# Side-chain swaps in a minibinder for an N-acetylmuramidase domain

The starting design is a helical, 78-residue minibinder set against an N-acetylmuramidase domain-containing protein from Rhodobacterales. All structures and outcomes here are model predictions, not experimental results.

Target: MNIWKGKAKRLDDIDLPRIGATIGVGEDEIHAVLDVEASGSGFDAKGRLKALFEPHIFYRQLGEGAKRDAAVAQGLAYRRWGEKRYPRDSYPRIEAAIVIDRDAALRSTSWGLPQMMGFNAGLAGFASAEAMVKAFAADEEAQLAGMVMFIVNAGLDDELRSHDWRGFARGYNGPGYARYGYHTKLEAAFKNWARIRDTPYPA

Starting design: MSDLERIAEFVRKHADTLDPRELAAEVIDLIEEVDPDFDPTDEDDQEYYLELIWEQLEELGGVALFAFIAKELARRAR

In silico complex, binder last:
């Protein structure tokens, strides 16, 4: 039932160069991505996996039918754009949504350090949103690995290896990346980390 | 249905695909079908269609499909 609580293990110094090596980059590239694209922690103060429930996604994941009607009636699903008031704690809404449709609720929530949507679990390397949430709840290393697998499946690992920060930000953040400075933030973060002596990691 | 709506509906339908690499090529082929003046090497043409596609996919969480479309456009521009 409570799959979003596990060991809540935080990242270790060796995790970044270890995971970076799997895609031909060092810890500095991984640090830059985490600084710019991830939340600061994968867990909340109660040790639960960080989560943000998205009612407009739940609306679409349910499709037309009695389940969607029930979700709308409970304020758990809506089509509206542009106005987003998120409760500080998403879990009451997630738990209510699970009663309607467990898989759709998990797919309609962003999870952990990478803020990975549950419907992207396959691209993150998991068989289902539930499998991803269980793995993410155990430790931040699994969350980082899911983020890296997503980057690989989106073909953006080439951009990390070549330090094409514009190409990475365009693909990862979308066409508005320049307005928010994602590419310059990534470059600056990488350069700052590259000045610091790297953690040794044997191949 | 307008030509732009054909593109929009196709990307919305496949927003959560597990095969975004192949679908990205299909999206660009559809753009070329509906817009004979589309120049894949022209940055303004690329940006116009990438903005249209992002507007469809952002709410659906179609980031992977978008990323592959952008990468394929960049590849074809070379």
């Amino acid at each position: 039932m409570n799959i979003w609580k596990g060991k809540a293990k935080r990242l270790d110094d060796i995790d970044l160069p270890r995971i970076g090596a799997t895609i031909g980059v060092g810890e500095d590239e991984i640090h830059a991505v985490l600084d710019v694209e991830a939340s600061g922690s994968g867990f909340d103060a109660k040790g639960r996996l960080k989560a943000l429930f998205e009612p407009h996604i739940f609306y679409r994941q349910l499709g037309e039918g009695a389940k969607r009607d029930a979700a709308v009636a409970q304020g758990l699903a809506y089509r509206r754009w542009g106005e987003k008031r998120y409760p500080r704690d998403s879990y009451p809404r997630i738990e209510a949504a699970i009663v309607i449709d467990r898989d759709a609720a998990l797919r309609s929530t962003s999870w952990g350090l990478p803020q990975m949507m549950g419907f992207n679990a396959g691209l993150a390397g998991f068989a289902s949103a539930e499998a991803m949430v269980k793995a993410f709840a155990a430790d931040e290393e699994a969350q980082l690995a899911g983020m890296v697998m997503f980057i690989v499946n989106a073909g953006l690992d080439d951009e990390l290896r070549s330090h094409d920060w514009r190409g990475f930000a365009r693909g990862y953040n979308g066409p508005g990346y320049a307005r928010y400075g994602y590419h310059t933030k990534l470059e600056a973060a990488f350069k700052n980390w590259a000045r610091i002596r790297d953690t040794p990691y044997p191949a | 249905m307008s030509d732009l709506e054909r593109i929009a509906e196709f990307v919305r339908k496949h927003a959560d695909t597990l095969d975004p690499r192949e679908l990205a090529a299909e999206v660009i082929d559809l753009i070329e079908e509906v817009d004979p003046d589309f120049d894949p090497t022209d940055e303004d043409d690329q940006e116009y269609y990438l903005e249209l596609i992002w507007e469809q996919l952002e709410e659906l969480g179609g980031v992977a499909l978008f990323a592959f479309i952008a990468k394929e456009l960049a590849r074809r521009a070379r």

The binder sits mainly on its third and fourth helices. Its Trp54 and Phe66 cover the target's Gly174 and Pro175, while Val63 and Ala64 meet target Phe150. Around these, binder Asp16 forms a salt bridge with target Arg107, Glu59 with target Arg60, and Lys71 with target Asp158 and Glu159. Each trial alters the best design so far, called the incumbent.

## Trial 1: G61A

Binder Gly61, in the loop between helices 3 and 4, grazes the target's Phe119 and Asn120. Bearing the G61A swap, the binder is predicted to bind less strongly. It has no reliable placement, perhaps because the turn needs glycine's backbone freedom.

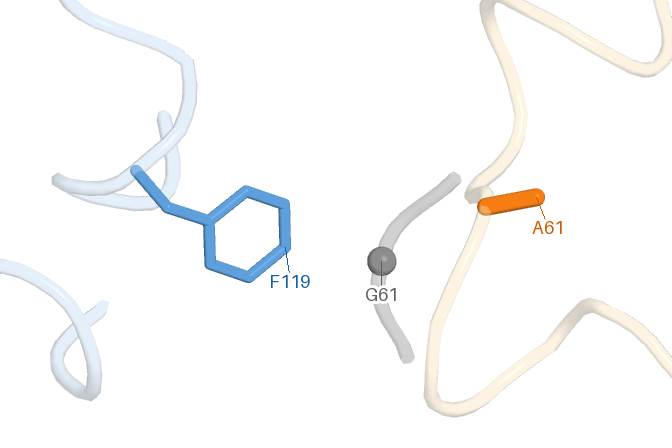
G61A laid onto the earlier pose near target Phe119, with the old side chain gray, the new one orange and target residues blue. These views use one predicted model apiece and draw its polar contacts as dashes; the discussion ignores those that don't recur across predictions.

## Trial 2: L50R/F66M

Binder Leu50, in helix 3, brushes target Arg170 and Pro175; Phe66, in helix 4, rests on Gly174 and Pro175. Introduce L50R/F66M and the prediction is a decline in binding. The pose becomes uncertain. Either added charge near Arg170 or the missing ring could be responsible.

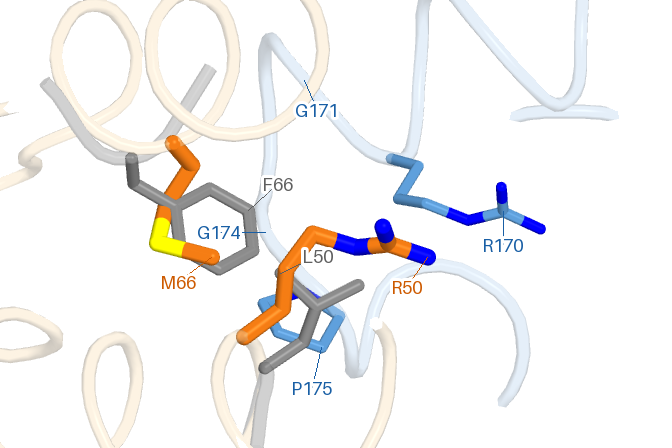
L50R/F66M with target Arg170, Gly171, Gly174 and Pro175.

## Trial 3: A70V

Binder Ala70, in helix 4, just reaches target Arg170. For A70V, the model expects binding to rise sharply, and this design becomes the incumbent.

Valine lies against Arg170, probably filling space beside its hydrocarbon stem. Distant contacts shift too: the binder's Arg12 backbone hydrogen-bonds to target Arg60, Asp16 hydrogen-bonds to target Gln61, and Glu58 meets target Trp81, while Glu59 loses its salt bridge. The gain may therefore reflect a resettling of the whole interface.

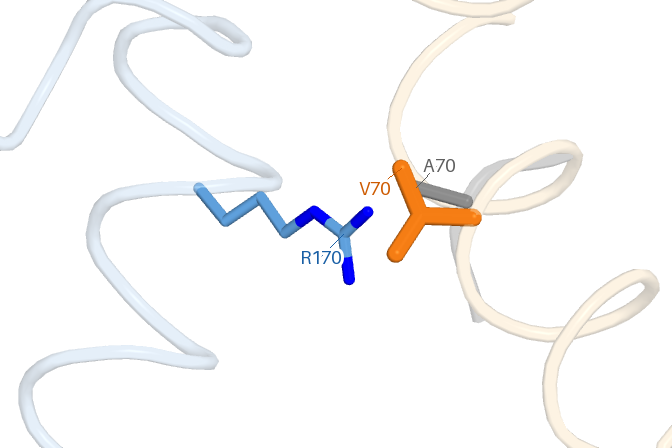
A70V beside target Arg170.

## Trial 4: R12A

Binder Arg12, in helix 1, holds target Arg60 through its backbone. With R12A, the binder is expected to bind less strongly. The hydrogen bond survives, but binder Glu58 leaves target Trp81, suggesting that the arginine side chain helps indirectly.

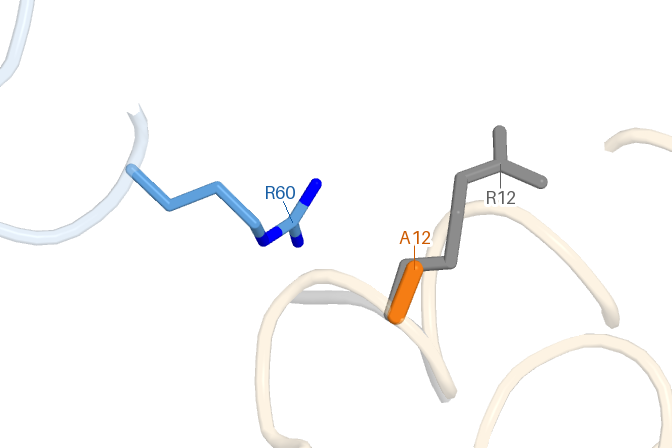
R12A beside target Arg60.

## Trial 5: R12Q/F66L

Binder Arg12 bonds to target Arg60, and Phe66 now covers target Gly171, Gly174 and Pro175. Introduce R12Q/F66L and predicted binding declines steeply. No dependable pose emerges. A flat ring plausibly suits this glycine-rich surface, but the two swaps cannot be judged separately.

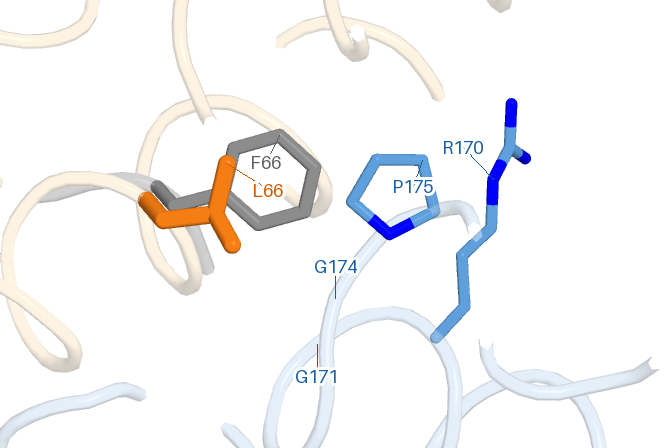
F66L with target Arg170, Gly171, Gly174 and Pro175.

## Trial 6: L60F

Binder Leu60, at the end of helix 3, leans on target Arg60. For L60F, the model expects binding to fall sharply. The ring reaches target His56 and Ile57 as well as Arg60, yet its shape presumably fits less well.

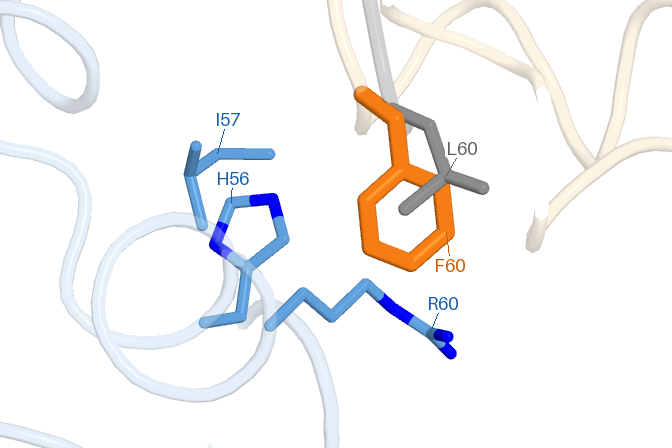
L60F with target His56, Ile57 and Arg60.

## Trial 7: K71R

Binder Lys71, in helix 4, lies against target Gly155, hydrogen-bonds to its backbone and pairs with Glu159. Bearing K71R, the binder is predicted to bind much less strongly. Arginine keeps the Gly155 contacts but pairs with Asp158 instead. Lysine's reach to Glu159 may matter more than positive charge alone.

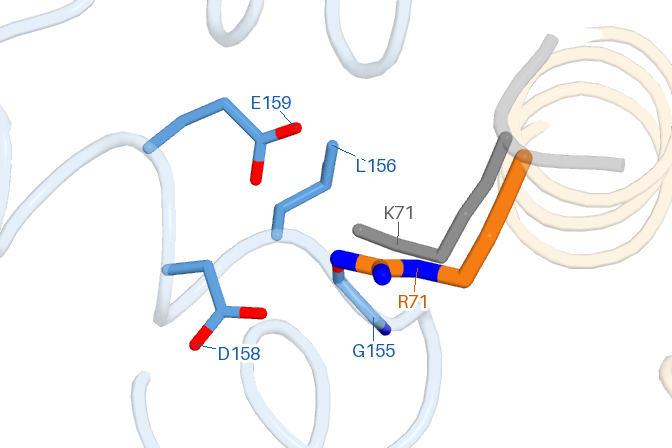
K71R with target Gly155, Leu156, Asp158 and Glu159.

## Trial 8: L50A

Binder Leu50 makes only glancing contact with target Arg170 and Pro175. Introduce L50A and the modelled result is a large decline in binding. The model cannot place the binder with confidence. Leucine may be supporting the binder's own helices, since its target contacts explain little.

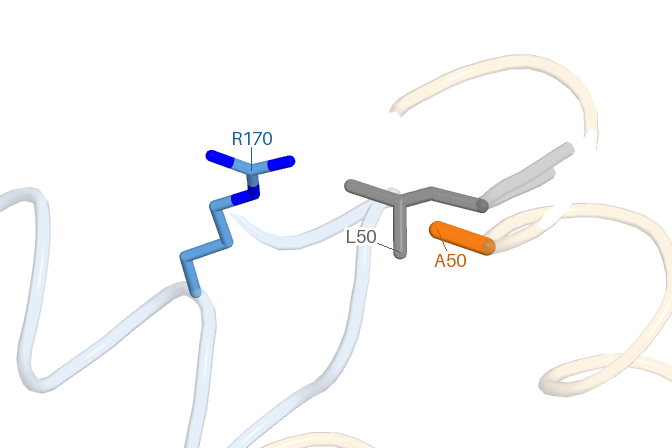
L50A near target Arg170.

## Trial 9: L60A

This swap shortens binder Leu60, which rests against target Arg60. For L60A, the model expects binding to fall steeply. Alanine offers a backbone hydrogen bond to Arg60 in place of the packing, and binder Glu58 loses target Trp81. With both smaller and larger residues faring poorly, the site seems to favor leucine's size.

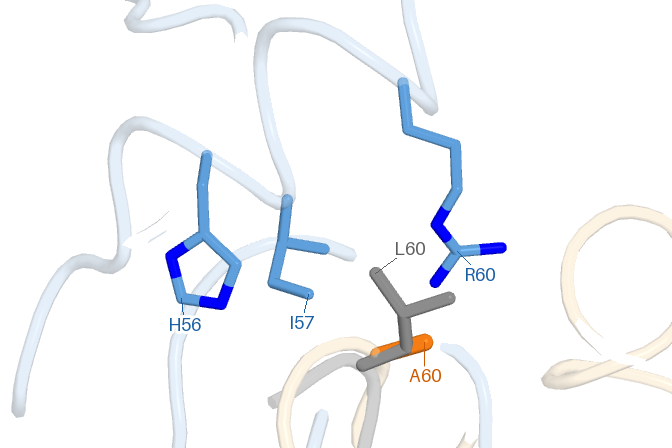
L60A with target His56, Ile57 and Arg60.

## Trial 10: L50I

Binder Leu50, at the fringe of target Arg170 and Pro175, becomes its isomer. Carrying L50I, the binder is predicted to bind far less strongly. Its placement is again unreliable. Isoleucine is similarly hydrophobic but branches closer to the backbone, so leucine's particular shape probably counts.

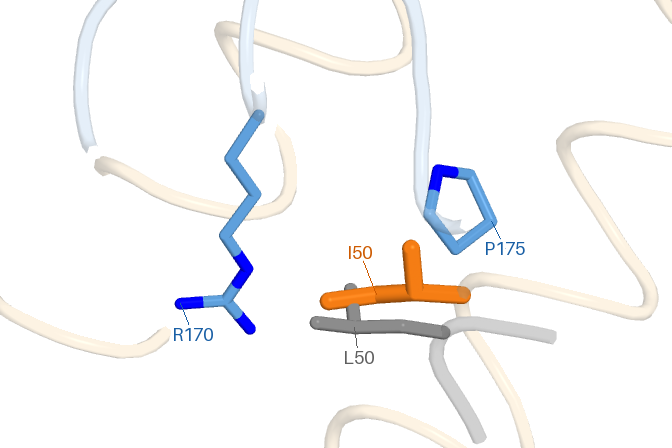
L50I near target Arg170 and Pro175.

## Trial 11: E59L

Binder Glu59, in helix 3, lies against target Trp81 and hydrogen-bonds through its backbone to His56. Introduce E59L and a large decline in binding is predicted. No trustworthy pose remains. A carboxylate may suit this spot near target Arg60, even without a steady salt bridge.

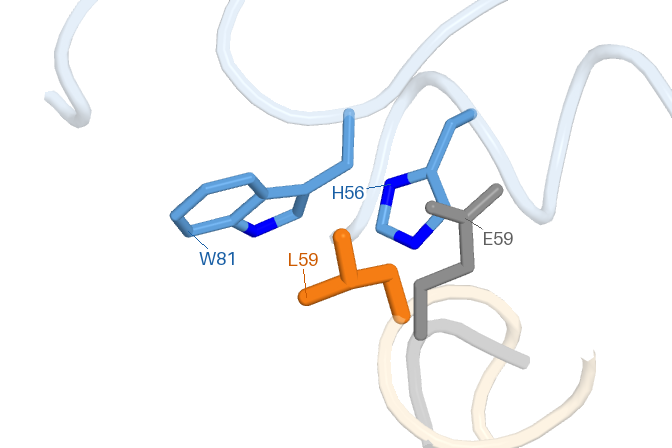
E59L with target His56 and Trp81.

## Trial 12: L18D

Binder Leu18, in the loop after helix 1, sits against target Leu123. For L18D, the model expects binding to rise, making this the incumbent. Aspartate only skims target Phe119, Gly122 and Leu123, so contacts do not explain the gain. It may stabilize the start of helix 2, as aspartate often does just ahead of a helix.

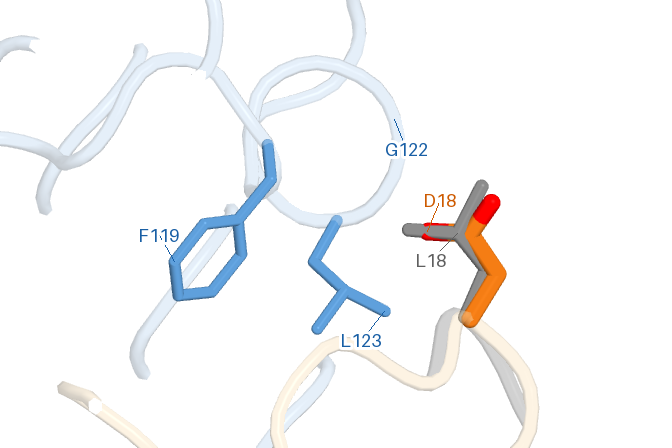
L18D with target Phe119, Gly122 and Leu123.

## Trial 13: L60Y

Binder Leu60 now nestles against target Ile57 and Arg60. Bearing L60Y, the binder is expected to bind much less strongly. Like phenylalanine, tyrosine adds contact with target His56, reinforcing the inference that fit outweighs contact area here.

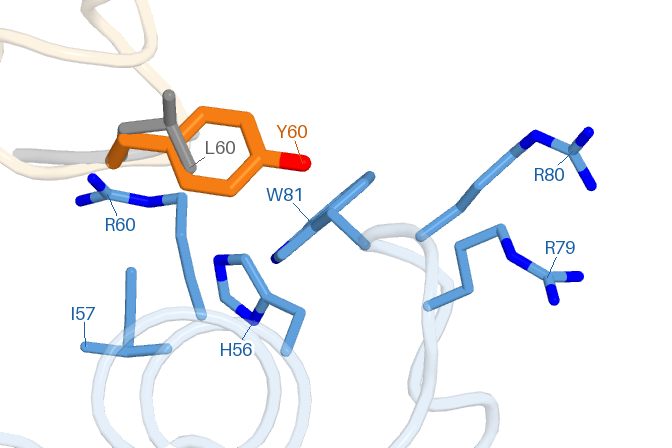
L60Y with target His56, Ile57, Arg60 and Trp81.

## Trial 14: E47D/K71N

Binder Glu47, in helix 3, forms a salt bridge with target Arg170; Lys71 engages target Gly155 and Glu159. Introduce E47D/K71N and predicted binding drops a long way.

Asp47 keeps its salt bridge. Asn71 keeps the hydrogen bond but loses the Gly155 packing and the Glu159 pairing. That echoes K71R, although neither swap is isolated and other contacts shift too.

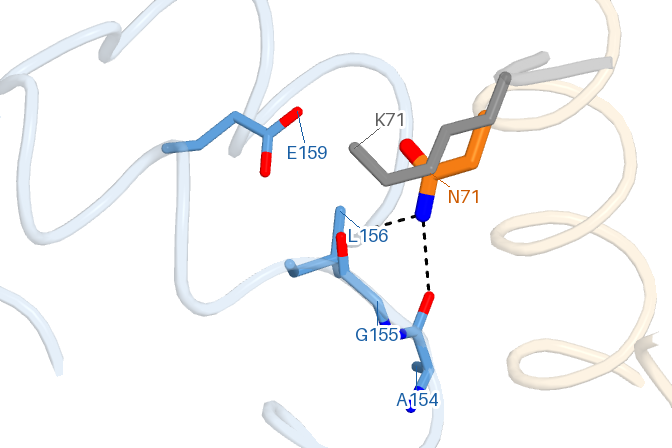
K71N with target Ala154, Gly155, Leu156 and Glu159.

## Trial 15: D45S/F68K

Binder Asp45, in helix 3, has no lasting target contact; Phe68, in helix 4, covers target Ala154 and Gly155. For D45S/F68K, the model expects binding to rise, and both swaps join the incumbent.

Ser45 stays clear of the target, and Lys68 retains Ala154. Binder Lys71 gains a salt bridge with target Asp158 but stops lying against Gly155, and Ala64 leaves target Ala154. A more positive binder may complement the acidic patch, though neither swap can take sole credit.

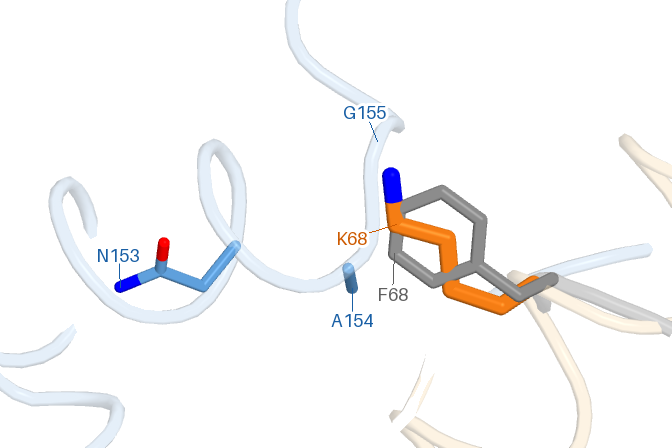
F68K with target Asn153, Ala154 and Gly155.

## Trial 16: A15K

Binder Ala15, in the loop after helix 1, lightly contacts target Phe119. With A15K, the binder is predicted to bind far less strongly. Its pose is unresolved. A long, positive side chain may crowd this spot or repel target Arg60.

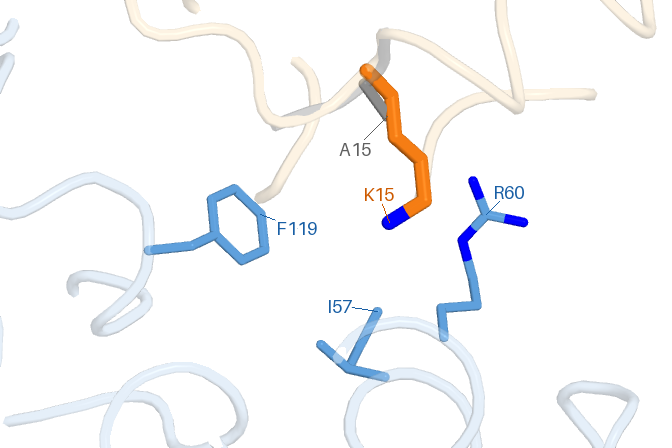
A15K laid onto the earlier pose, with target Ile57, Arg60 and Phe119.

## Trial 17: R12L

Binder Arg12 still makes its backbone hydrogen bond to target Arg60. Introduce R12L and the model predicts a steep decline in binding. Leucine rests against Arg60 without that bond, and new contacts from binder Gln46 and Glu47 to target Arg170 do not compensate. Because alanine kept the bond and also fared worse, the contacts leave arginine's advantage unexplained.

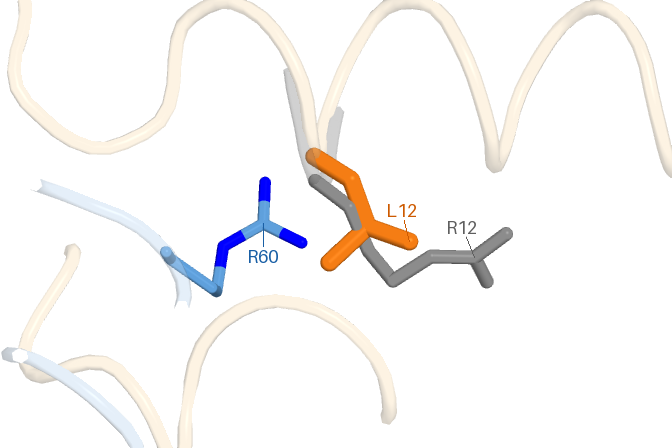
R12L beside target Arg60.

## The final design and what the target wants

The best design, from trial 15, carries L18D/D45S/F68K/A70V. It has a confidently modelled interface and is predicted to bind far better than the starting design.

Final design: MSDLERIAEFVRKHADTDDPRELAAEVIDLIEEVDPDFDPTDEDSQEYYLELIWEQLEELGGVALFAKIVKELARRAR

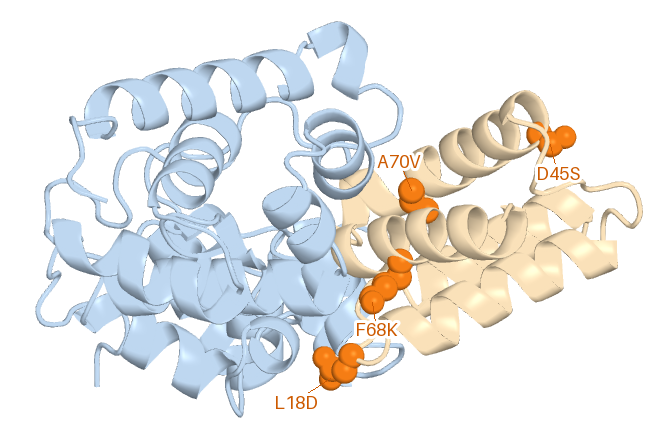
The final complex, with the target pale blue, the binder pale orange and the side chains that differ from the start as orange spheres.

The predictions favor a hydrophobic center. Binder Trp54 and Phe66 lay their rings over target Gly174 and Pro175, while the compact Val63, Ala64 and Ala67 cover the surface around target Phe150, Ala154 and Gly171. Of these, only Phe66 was varied, and never alone. Binder position 60 favors leucine against target Ile57 and Arg60, and valine at position 70 gives the largest predicted gain.

At the rim, the favored arrangement is binder Lys71 facing target Asp158 and Glu159, Asp16 facing target Arg107, and Glu59 beside target Trp81. The model also prefers Arg12, Asp18 and, as a pair, Ser45 and Lys68 in the binder.

The predictions discourage rings or alanine at binder position 60, arginine at 71, and enlarging Gly61 or Ala15. They also argue for keeping Leu50: a residue that hardly meets the target can still resist even a conservative swap.